# Designing a minibinder against a RusA endonuclease

A tryptophan on one of the target's helices is the landmark of this site, which extends over neighboring loops and strands. The target is a RusA family crossover junction endodeoxyribonuclease from Bacillota, and the binder is a helical miniprotein of 82 residues. All structures here, and all verdicts on whether binding rises, falls or holds, are computed rather than measured.

Target sequence: MIKFTIPFRLPSLNEYINKINRNRHAGNRFKQETEDQIIWILKGLKQRIQRPVNIKITWYEQTKRRDKDNVMSAKKFIFDALQKSGILPNDNNKYINSITEEIVYRQGDKVEVEIWEV

Starting binder: QRERRFERRLEEMESMIQELNRRLFNIEDDERYLRILKILSEFLKFAAKLERRLKEGDDEEELIETIDKFLKEIADFVKEQQ

Here is the predicted structure of the unmutated complex.
Amino acid sequence: MIKFTIPFRLPSLNEYINKINRNRHAGNRFKQETEDQIIWILKGLKQRIQRPVNIKITWYEQTKRRDKDNVMSAKKFIFDALQKSGILPNDNNKYINSITEEIVYRQGDKVEVEIWEV
Amino acid sequence: QRERRFERRLEEMESMIQELNRRLFNIEDDERYLRILKILSEFLKFAAKLERRLKEGDDEEELIETIDKFLKEIADFVKEQQ
């Protein structure tokens, strides 16, 4: 079982697209820095996904300002970071059986990720 | 020898990030939990920006000084939370 916490609010894909549209270089840095922050968390994980897994993502949001689909769009950064770290193989279709998501409204923006074998 | 100094700083950062992340699972006090969450968030932001500066060719000795200052601030902050 793989468990980790991202101790901040992840940007939505719309936020990323808006940054790219304003300044492509700044947007690229924003994306790279977002993924690198997650990768630093993942450096402590020794496990590698070798069989199909189920994934649960819990999004902790302090406010209800962001649309739920925008909040959940940030999972792209999580999957990209998992792939760059070598934890998730590049063939996502073979390895991801299910993704379950929940949004919890309380103080302390974070994202909790749980990954377990089918 | 100087290359080892920078590598040791990166290893120290990694170890501190893992320790702070581990503490999040054991903290019962909501205020302390939120403070550790915030400091870990700032630490990760610092680490990501450090990697970008290294890729852009910034001087490793200058980066070491920046890391040492940041690690001291984190250590002082964590000590105050106890």
């Amino acid at each position: 079982m793989i468990k980790f916490t991202i101790p901040f609010r992840l940007p939505s894909l719309n936020e990323y697209i808006n940054k790219i549209n304003r300044n492509r270089h700044a947007g690229n840095r924003f994306k790279q820095e977002t993924e690198d922050q997650i990768i630093w968390i993942l450096k402590g994980l020794k496990q590698r996904i070798q069989r199909p897994v189920n994934i649960k993502i819990t999004w902790y949001e302090q406010t209800k300002r962001r649309d739920k689909d925008n909040v959940m769009s940030a999972k792209k950064f999580i999957f990209d970071a998992l792939q760059k770290s070598g934890i998730l193989p590049n063939d996502n279709n073979k390895y991801i059986n299910s993704i379950t998501e929940e949004i919890v409204y309380r103080q302390g923006d974070k994202v909790e990720v749980e990954i377990w074998e089918v | 020898q100087r290359e080892r100094r920078f590598e040791r700083r990166l290893e120290e950062m990694e170890s501190m990030i893992q320790e702070l992340n581990r503490r999040l699972f054991n903290i019962e006090d909501d205020e302390r939990y939120l403070r550790i969450l915030k400091i870990l968030s700032e630490f990760l932001k610092f680490a990501a920006k450090l990697e970008r500066r290294l890729k852009e060719g910034d001087d490793e000795e200058e980066l070491i000084e920046t890391i040492d200052k940041f690690l001291k601030e984190i250590a002082d902050f964590v000590k105050e939370q106890q």

Binder helices 1 and 2 gather around that tryptophan, the target's Trp40, and run on toward the target's Thr5, Pro7 and Lys110. In each round, a script makes substitutions in the baseline, the best design so far. Residues belong to the binder unless marked as the target's.

## Round 1

What binding outcome is expected from p.Leu10Met, p.Ala47Glu and p.Lys55Asn? Binding is likely much impaired relative to the baseline.

Leu10 and Ala47 normally rest against target Trp40, while Lys55 grazes target Asp36. The variant has no reliable pose, so its contacts are unknown. Glu47 may be crowding the indole ring and bringing negative charge near target Asp36.

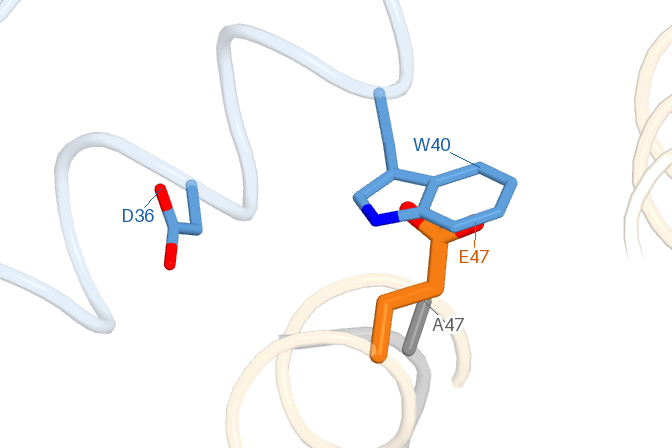
The p.Ala47Glu substitution on the baseline pose, with the old side chain gray, the new one orange, and target Asp36 and Trp40 blue. Each close-up shows one of several predicted models, with close polar atoms joined by dashes; some don't hold up in repeat predictions, and the text doesn't count them.

## Round 2

Do p.Asn21Asp, p.Glu51Ala and p.Arg52Asn make a stronger or weaker binder? Far weaker, by prediction, and no dependable pose emerges.

In the baseline, Asn21 hydrogen-bonds to the backbone of target Thr5, Glu51 hydrogen-bonds to target Trp40, and Arg52 forms a salt bridge with target Glu33. Aspartate lacks asparagine's hydrogen-bond donor, alanine has no polar group, and asparagine has no charge, so any of these links could suffer.

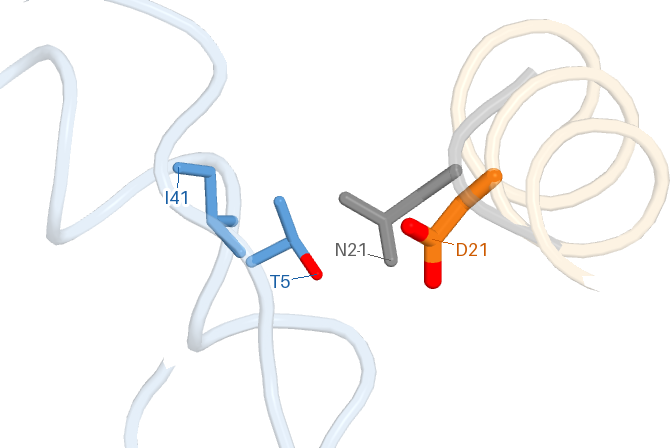
The p.Asn21Asp substitution on the baseline pose, beside target Thr5 and Ile41.

## Round 3

How do p.Leu10Ile, p.Leu44Val and p.Lys45Arg affect affinity? Predicted affinity decreases.

Ile10 still meets target Trp40, and Arg45 stays peripheral. Leu44 spans target Pro7, Phe8, Gln37, Trp40 and Ile41, but the shorter valine misses the proline and tryptophan. That thinner packing may outweigh a new salt bridge between Asp29 and target Arg106.

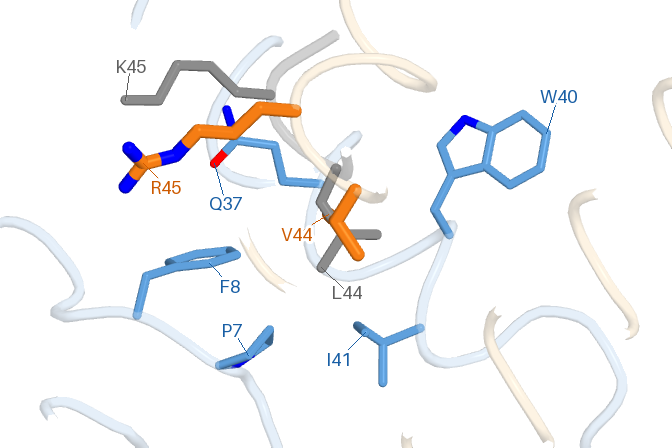
The p.Leu44Val and p.Lys45Arg substitutions among target Pro7, Phe8, Gln37, Trp40 and Ile41.

## Round 4

With p.Ala47Met, p.Ala48Glu and p.Lys55Arg, is binding increased, decreased or unchanged? It is predicted to be greatly decreased.

The variant cannot be placed with confidence. Ala48 lies against target Glu33 and Asp36, where another acid would probably be repelled, and Met47 may be too large beside target Trp40. Arg55 preserves the charge at the interface's edge.

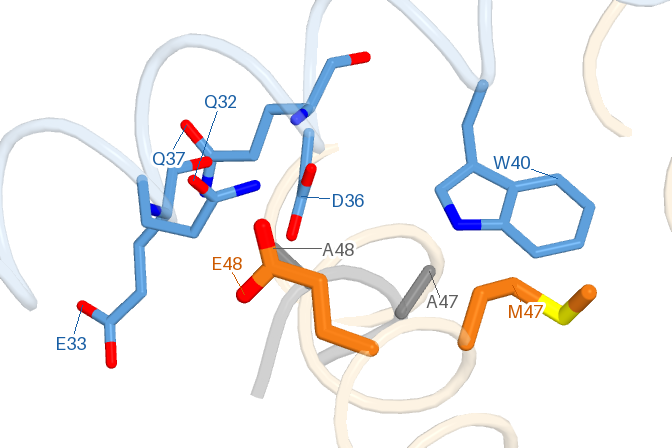
The p.Ala48Glu and p.Ala47Met substitutions near target Glu33, Asp36 and Trp40.

## Round 5

What should we expect of p.Tyr33His, p.Leu40Pro and p.Ala47Phe? Binding is likely far poorer, with no trustworthy pose.

Tyr33 hydrogen-bonds to target Lys110, which the shorter histidine may not reach. Proline could kink helix 2 where Leu40 touches target Pro7, and Phe47 puts still more bulk beside target Trp40.

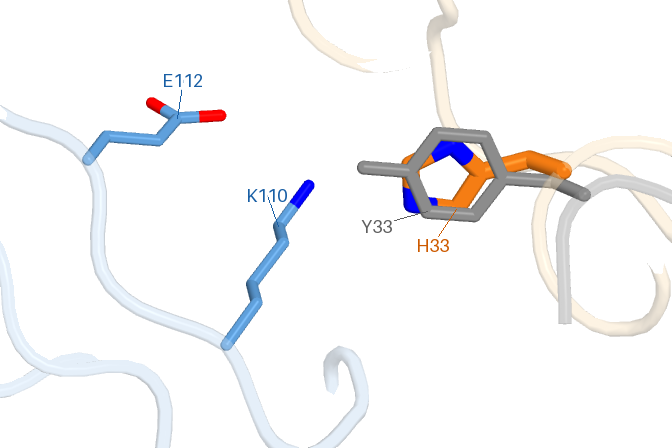
The p.Tyr33His substitution near target Lys110 and Glu112.

## Round 6

Is the variant with p.Leu10Phe, p.Ala48Tyr and p.Lys49Tyr stronger or weaker? Neither: it is predicted to be about on par with the baseline, which stays.

Phe10 keeps the contact with target Trp40, Tyr48 lies against target Glu33 and Asp36, and Tyr49 only brushes that glutamate. Ile17 and Asn21 gain packing, while Arg52 loses its salt bridge. Position 48 apparently has room for a large neutral side chain.

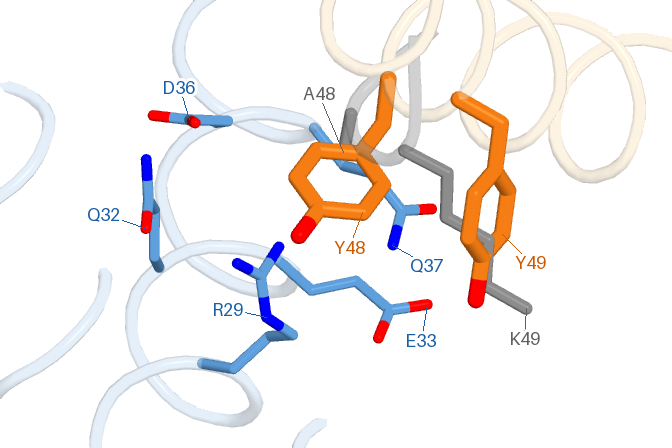
The p.Ala48Tyr and p.Lys49Tyr substitutions near target Arg29, Glu33 and Asp36.

## Round 7

What do p.Ile17Glu, p.Leu37Phe and p.Glu51Arg do to affinity? Computed affinity falls sharply, and the pose is unresolved.

Glu17 puts a charge where isoleucine covers target Trp40, and Arg51 cannot accept that ring's hydrogen bond. Phe37 may fit poorly where leucine nestles among target Pro7, Gly108 and Lys110.

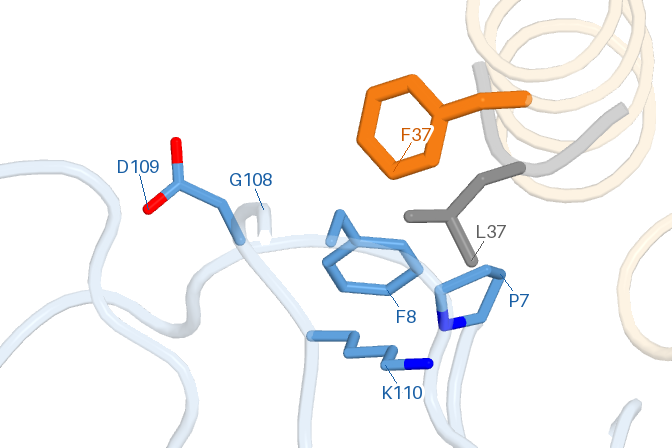
The p.Leu37Phe substitution among target Pro7, Gly108 and Lys110.

## Round 8

Do p.Leu10Phe, p.Leu24Ile and p.Ala48Asp raise, lower or preserve binding? They are predicted to lower it greatly, leaving no credible pose.

Phe10 is tolerated in round 6, and Leu24 only skims target Thr5. Suspicion therefore falls on Asp48, another acid facing target Glu33 and Asp36.

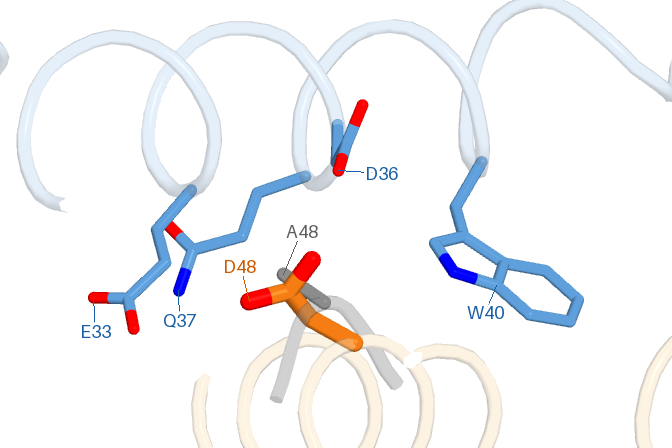
The p.Ala48Asp substitution beside target Glu33, Asp36, Gln37 and Trp40.

## Round 9

How is binding expected to fare with p.Asn21Leu, p.Tyr33Asp and p.Leu37Tyr? It is likely much impaired.

Leu21 trades the backbone hydrogen bond to target Thr5 for packing against target Pro7 and Ile41. Asp33 loses tyrosine's hold on target Lys110; Tyr37 hydrogen-bonds to that lysine but leaves target Gly108. Glu51 also lets go of target Trp40, so the new contacts seem insufficient compensation.

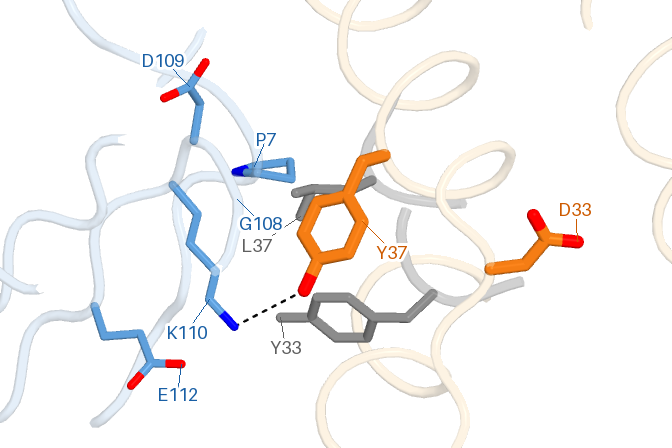
The p.Leu37Tyr and p.Tyr33Asp substitutions near target Pro7, Gly108 and Lys110.

## Round 10

Do p.Leu24Ser, p.Ala48Glu and p.Glu56Gln strengthen or weaken the binder? The prediction is far weaker binding, in a different pose.

Ser24 loses the light touch on target Thr5, and position 56 remains unengaged. Glu48 now lies against target Trp40 instead of target Glu33 and Asp36, consistent with repulsion from those acids.

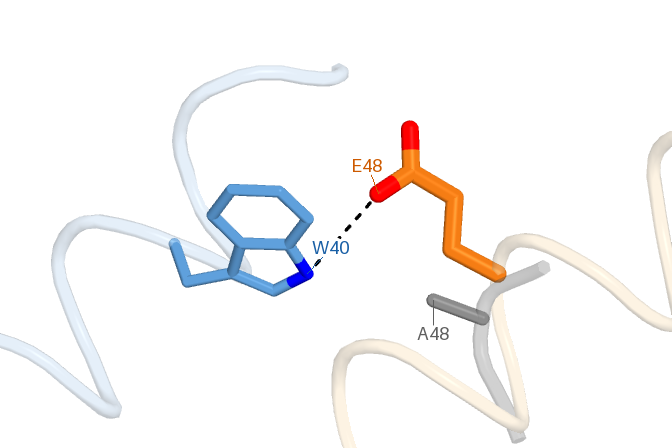
The p.Ala48Glu substitution beside target Trp40, with the old binder laid onto the variant's pose.

## Round 11

What happens to affinity with p.Met13Asp, p.Glu51Lys and p.Arg52Ala? Predicted affinity drops steeply, and the binder finds no convincing placement.

Asp13 replaces nonpolar cover on target Trp40 with a charge. Lys51 cannot accept the indole's hydrogen bond, and Ala52 cannot pair with target Glu33. Any of these could contribute.

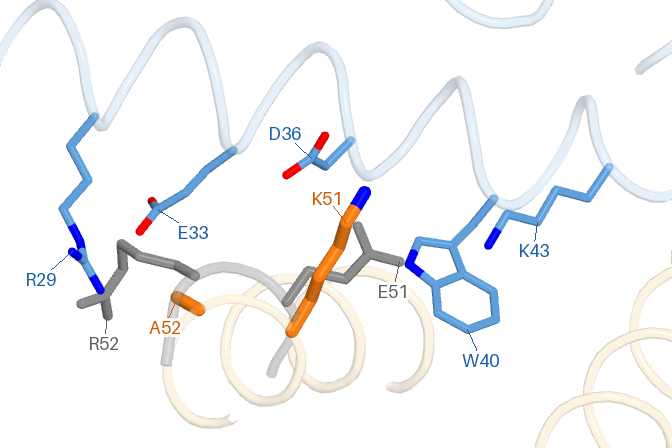
The p.Glu51Lys and p.Arg52Ala substitutions near target Arg29, Glu33, Asp36, Trp40 and Lys43.

## Round 12

Is binding increased, decreased or unchanged by p.Glu14Val, p.Leu40Ile and p.Glu51Lys? It is greatly decreased in the prediction.

Val14 retains contact with target Trp40 and Lys43, and Ile40 with target Pro7, though Leu37 slips off target Lys110. Lysine might look attractive at position 51, given the nearby target Asp36, yet it makes no lasting contact. Glutamate's bond to the tryptophan seems worth the nearby like charge.

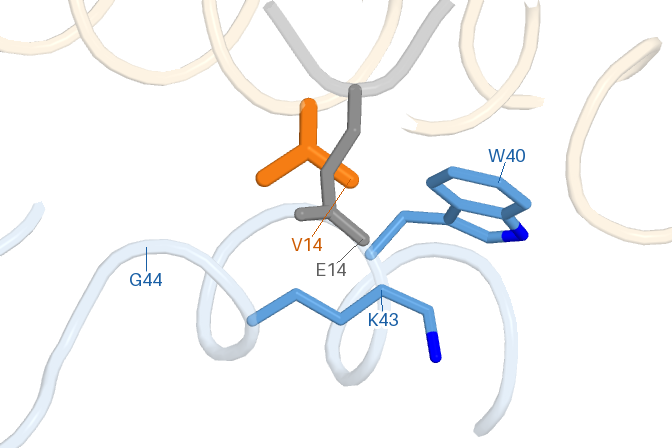
The p.Glu14Val substitution beside target Trp40, Lys43 and Gly44.

## Round 13

What is the outlook for p.Met13Gln, p.Ile17Phe and p.Leu37Val? Binding is likely far worse, and the pose is uncertain.

Gln13 adds polarity and Phe17 adds bulk where the baseline cradles target Trp40. Val37 may be too short to fill leucine's place by target Pro7, Gly108 and Lys110.

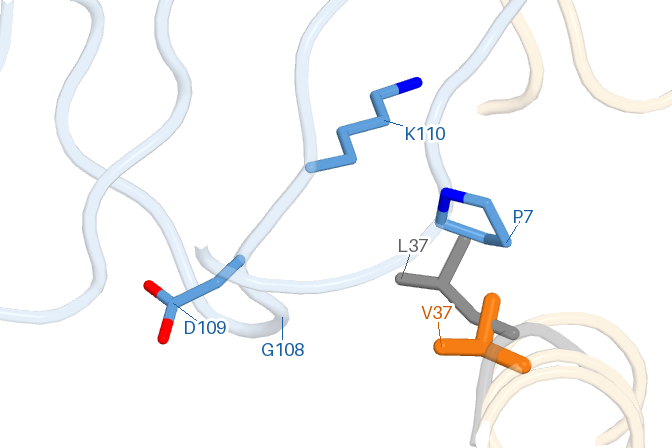
The p.Leu37Val substitution near target Pro7, Gly108 and Lys110.

## Round 14

Do p.Tyr33Trp, p.Leu44Ala and p.Glu56Lys give a stronger or weaker binder? A much weaker one is predicted.

Trp33 loses target Lys110, and Lys56, like the glutamate before it, is unengaged. Of leucine's broad footprint, Ala44 keeps only target Ile41. Helix 1 gains some packing, but as in round 3, shrinking position 44 appears costly.

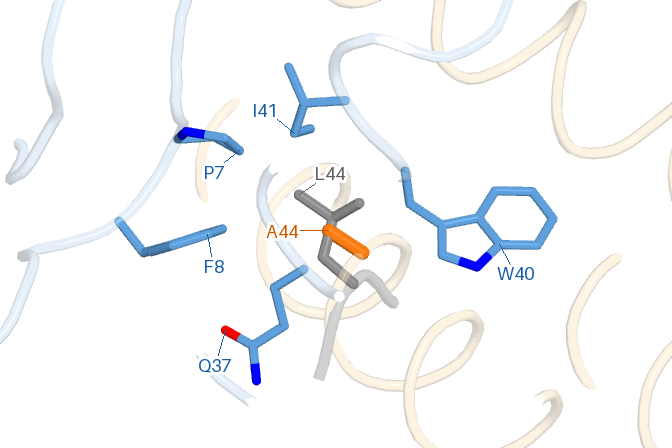
The p.Leu44Ala substitution among target Pro7, Phe8, Gln37, Trp40 and Ile41.

## Round 15

How does affinity respond to p.Leu34Phe, p.Glu51Arg and p.Arg52Gln? Modelled affinity decreases greatly.

Phe34 extends leucine's contact with target Gln107 to target Gly108, and Glu14 gains a salt bridge to target Lys43. However, Arg51 leaves target Trp40, and Gln52 still touches target Arg29 but cannot form the salt bridge to target Glu33. These polar losses probably dominate.

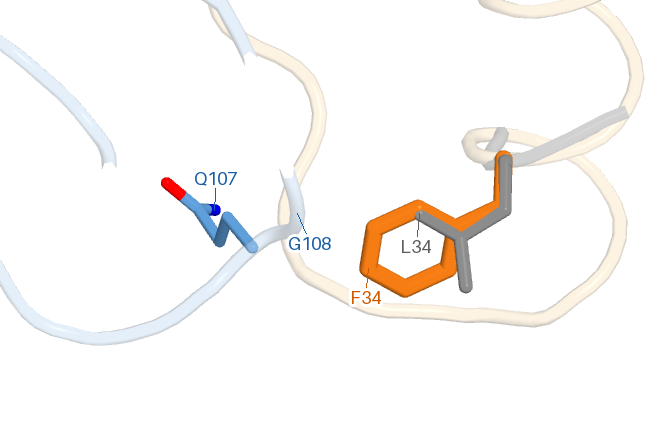
The p.Leu34Phe substitution beside target Gln107 and Gly108.

## Round 16

Do p.Gln18Ala, p.Phe25Trp and p.Leu40Ser raise, lower or preserve binding? Predicted binding is increased, and this variant becomes the baseline.

Phe25 only grazes target Thr5, whereas Trp25 hydrogen-bonds to it and lies against target Lys3 and Phe4. Ala18 loosens the contact with target Gly44, Ser40 still touches target Pro7, and Ile17 and Asn21 gain packing. The larger ring with its hydrogen-bond donor is a plausible cause, though it is not tested alone.

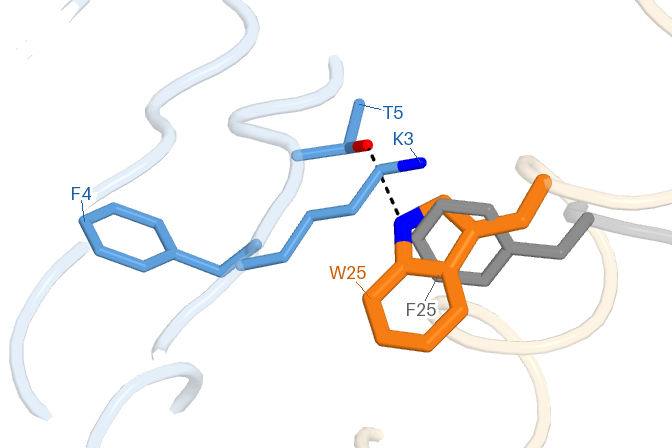
The p.Phe25Trp substitution beside target Lys3, Phe4 and Thr5.

## Round 17

What outcome is expected from p.Leu10Phe, p.Tyr33Glu and p.Val78Met? Binding is likely improved over the new baseline, and all three are kept.

Glu33 replaces tyrosine's hydrogen bond and packing at target Lys110 with salt bridges to both target Arg106 and Lys110. Its extra length may explain why it reaches where the aspartate of round 9 does not. Phe10 stays against target Trp40, and Met78, on helix 3, makes no steady target contact. The salt bridges are the likeliest explanation, but the substitutions are not separated.

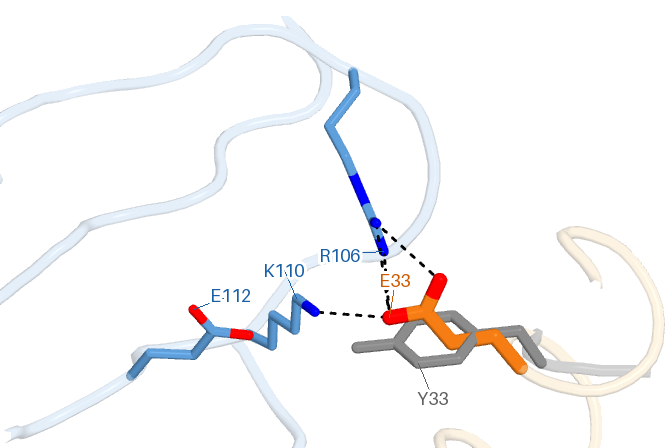
The p.Tyr33Glu substitution near target Arg106, Lys110 and Glu112.

## The best design

The best design carries p.Leu10Phe, p.Gln18Ala, p.Phe25Trp, p.Tyr33Glu, p.Leu40Ser and p.Val78Met. It is predicted to bind far better than the start, with a confidently modelled interface.

Final binder: QRERRFERRFEEMESMIAELNRRLWNIEDDERELRILKISSEFLKFAAKLERRLKEGDDEEELIETIDKFLKEIADFMKEQQ

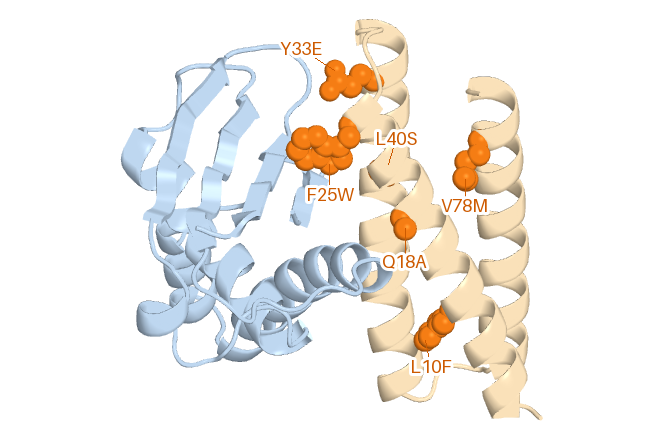
The whole final complex, with the target pale blue, the binder pale orange, and side chains that differ from the start as orange spheres.

## What this target wants

Because substitutions come in groups, these preferences are inferences. The predictions favor surrounding target Trp40 with nonpolar side chains: leucine or phenylalanine at binder position 10, Met13, Ile17 and a small Ala47. Glu51 hydrogen-bonds to that ring and, in the final design, also pairs with target Lys43. Leu37 and Leu44 supply the main packing around target Pro7, where position 40 can be as small as serine.

Along the target's first strand, the predictions favor Asn21 for its backbone hydrogen bond and Trp25 for its broad ring, which in the final design also reaches target Glu112 and Glu114. At either end of the site they favor complementary charges: binder Glu33 toward target Arg106 and Lys110, and binder Arg52 toward target Glu33.

They argue against acids at binder position 48, larger residues at 47, smaller ones at 44, polar ones at 13 or 17, proline within helix 2, and replacing Leu37 or Glu51.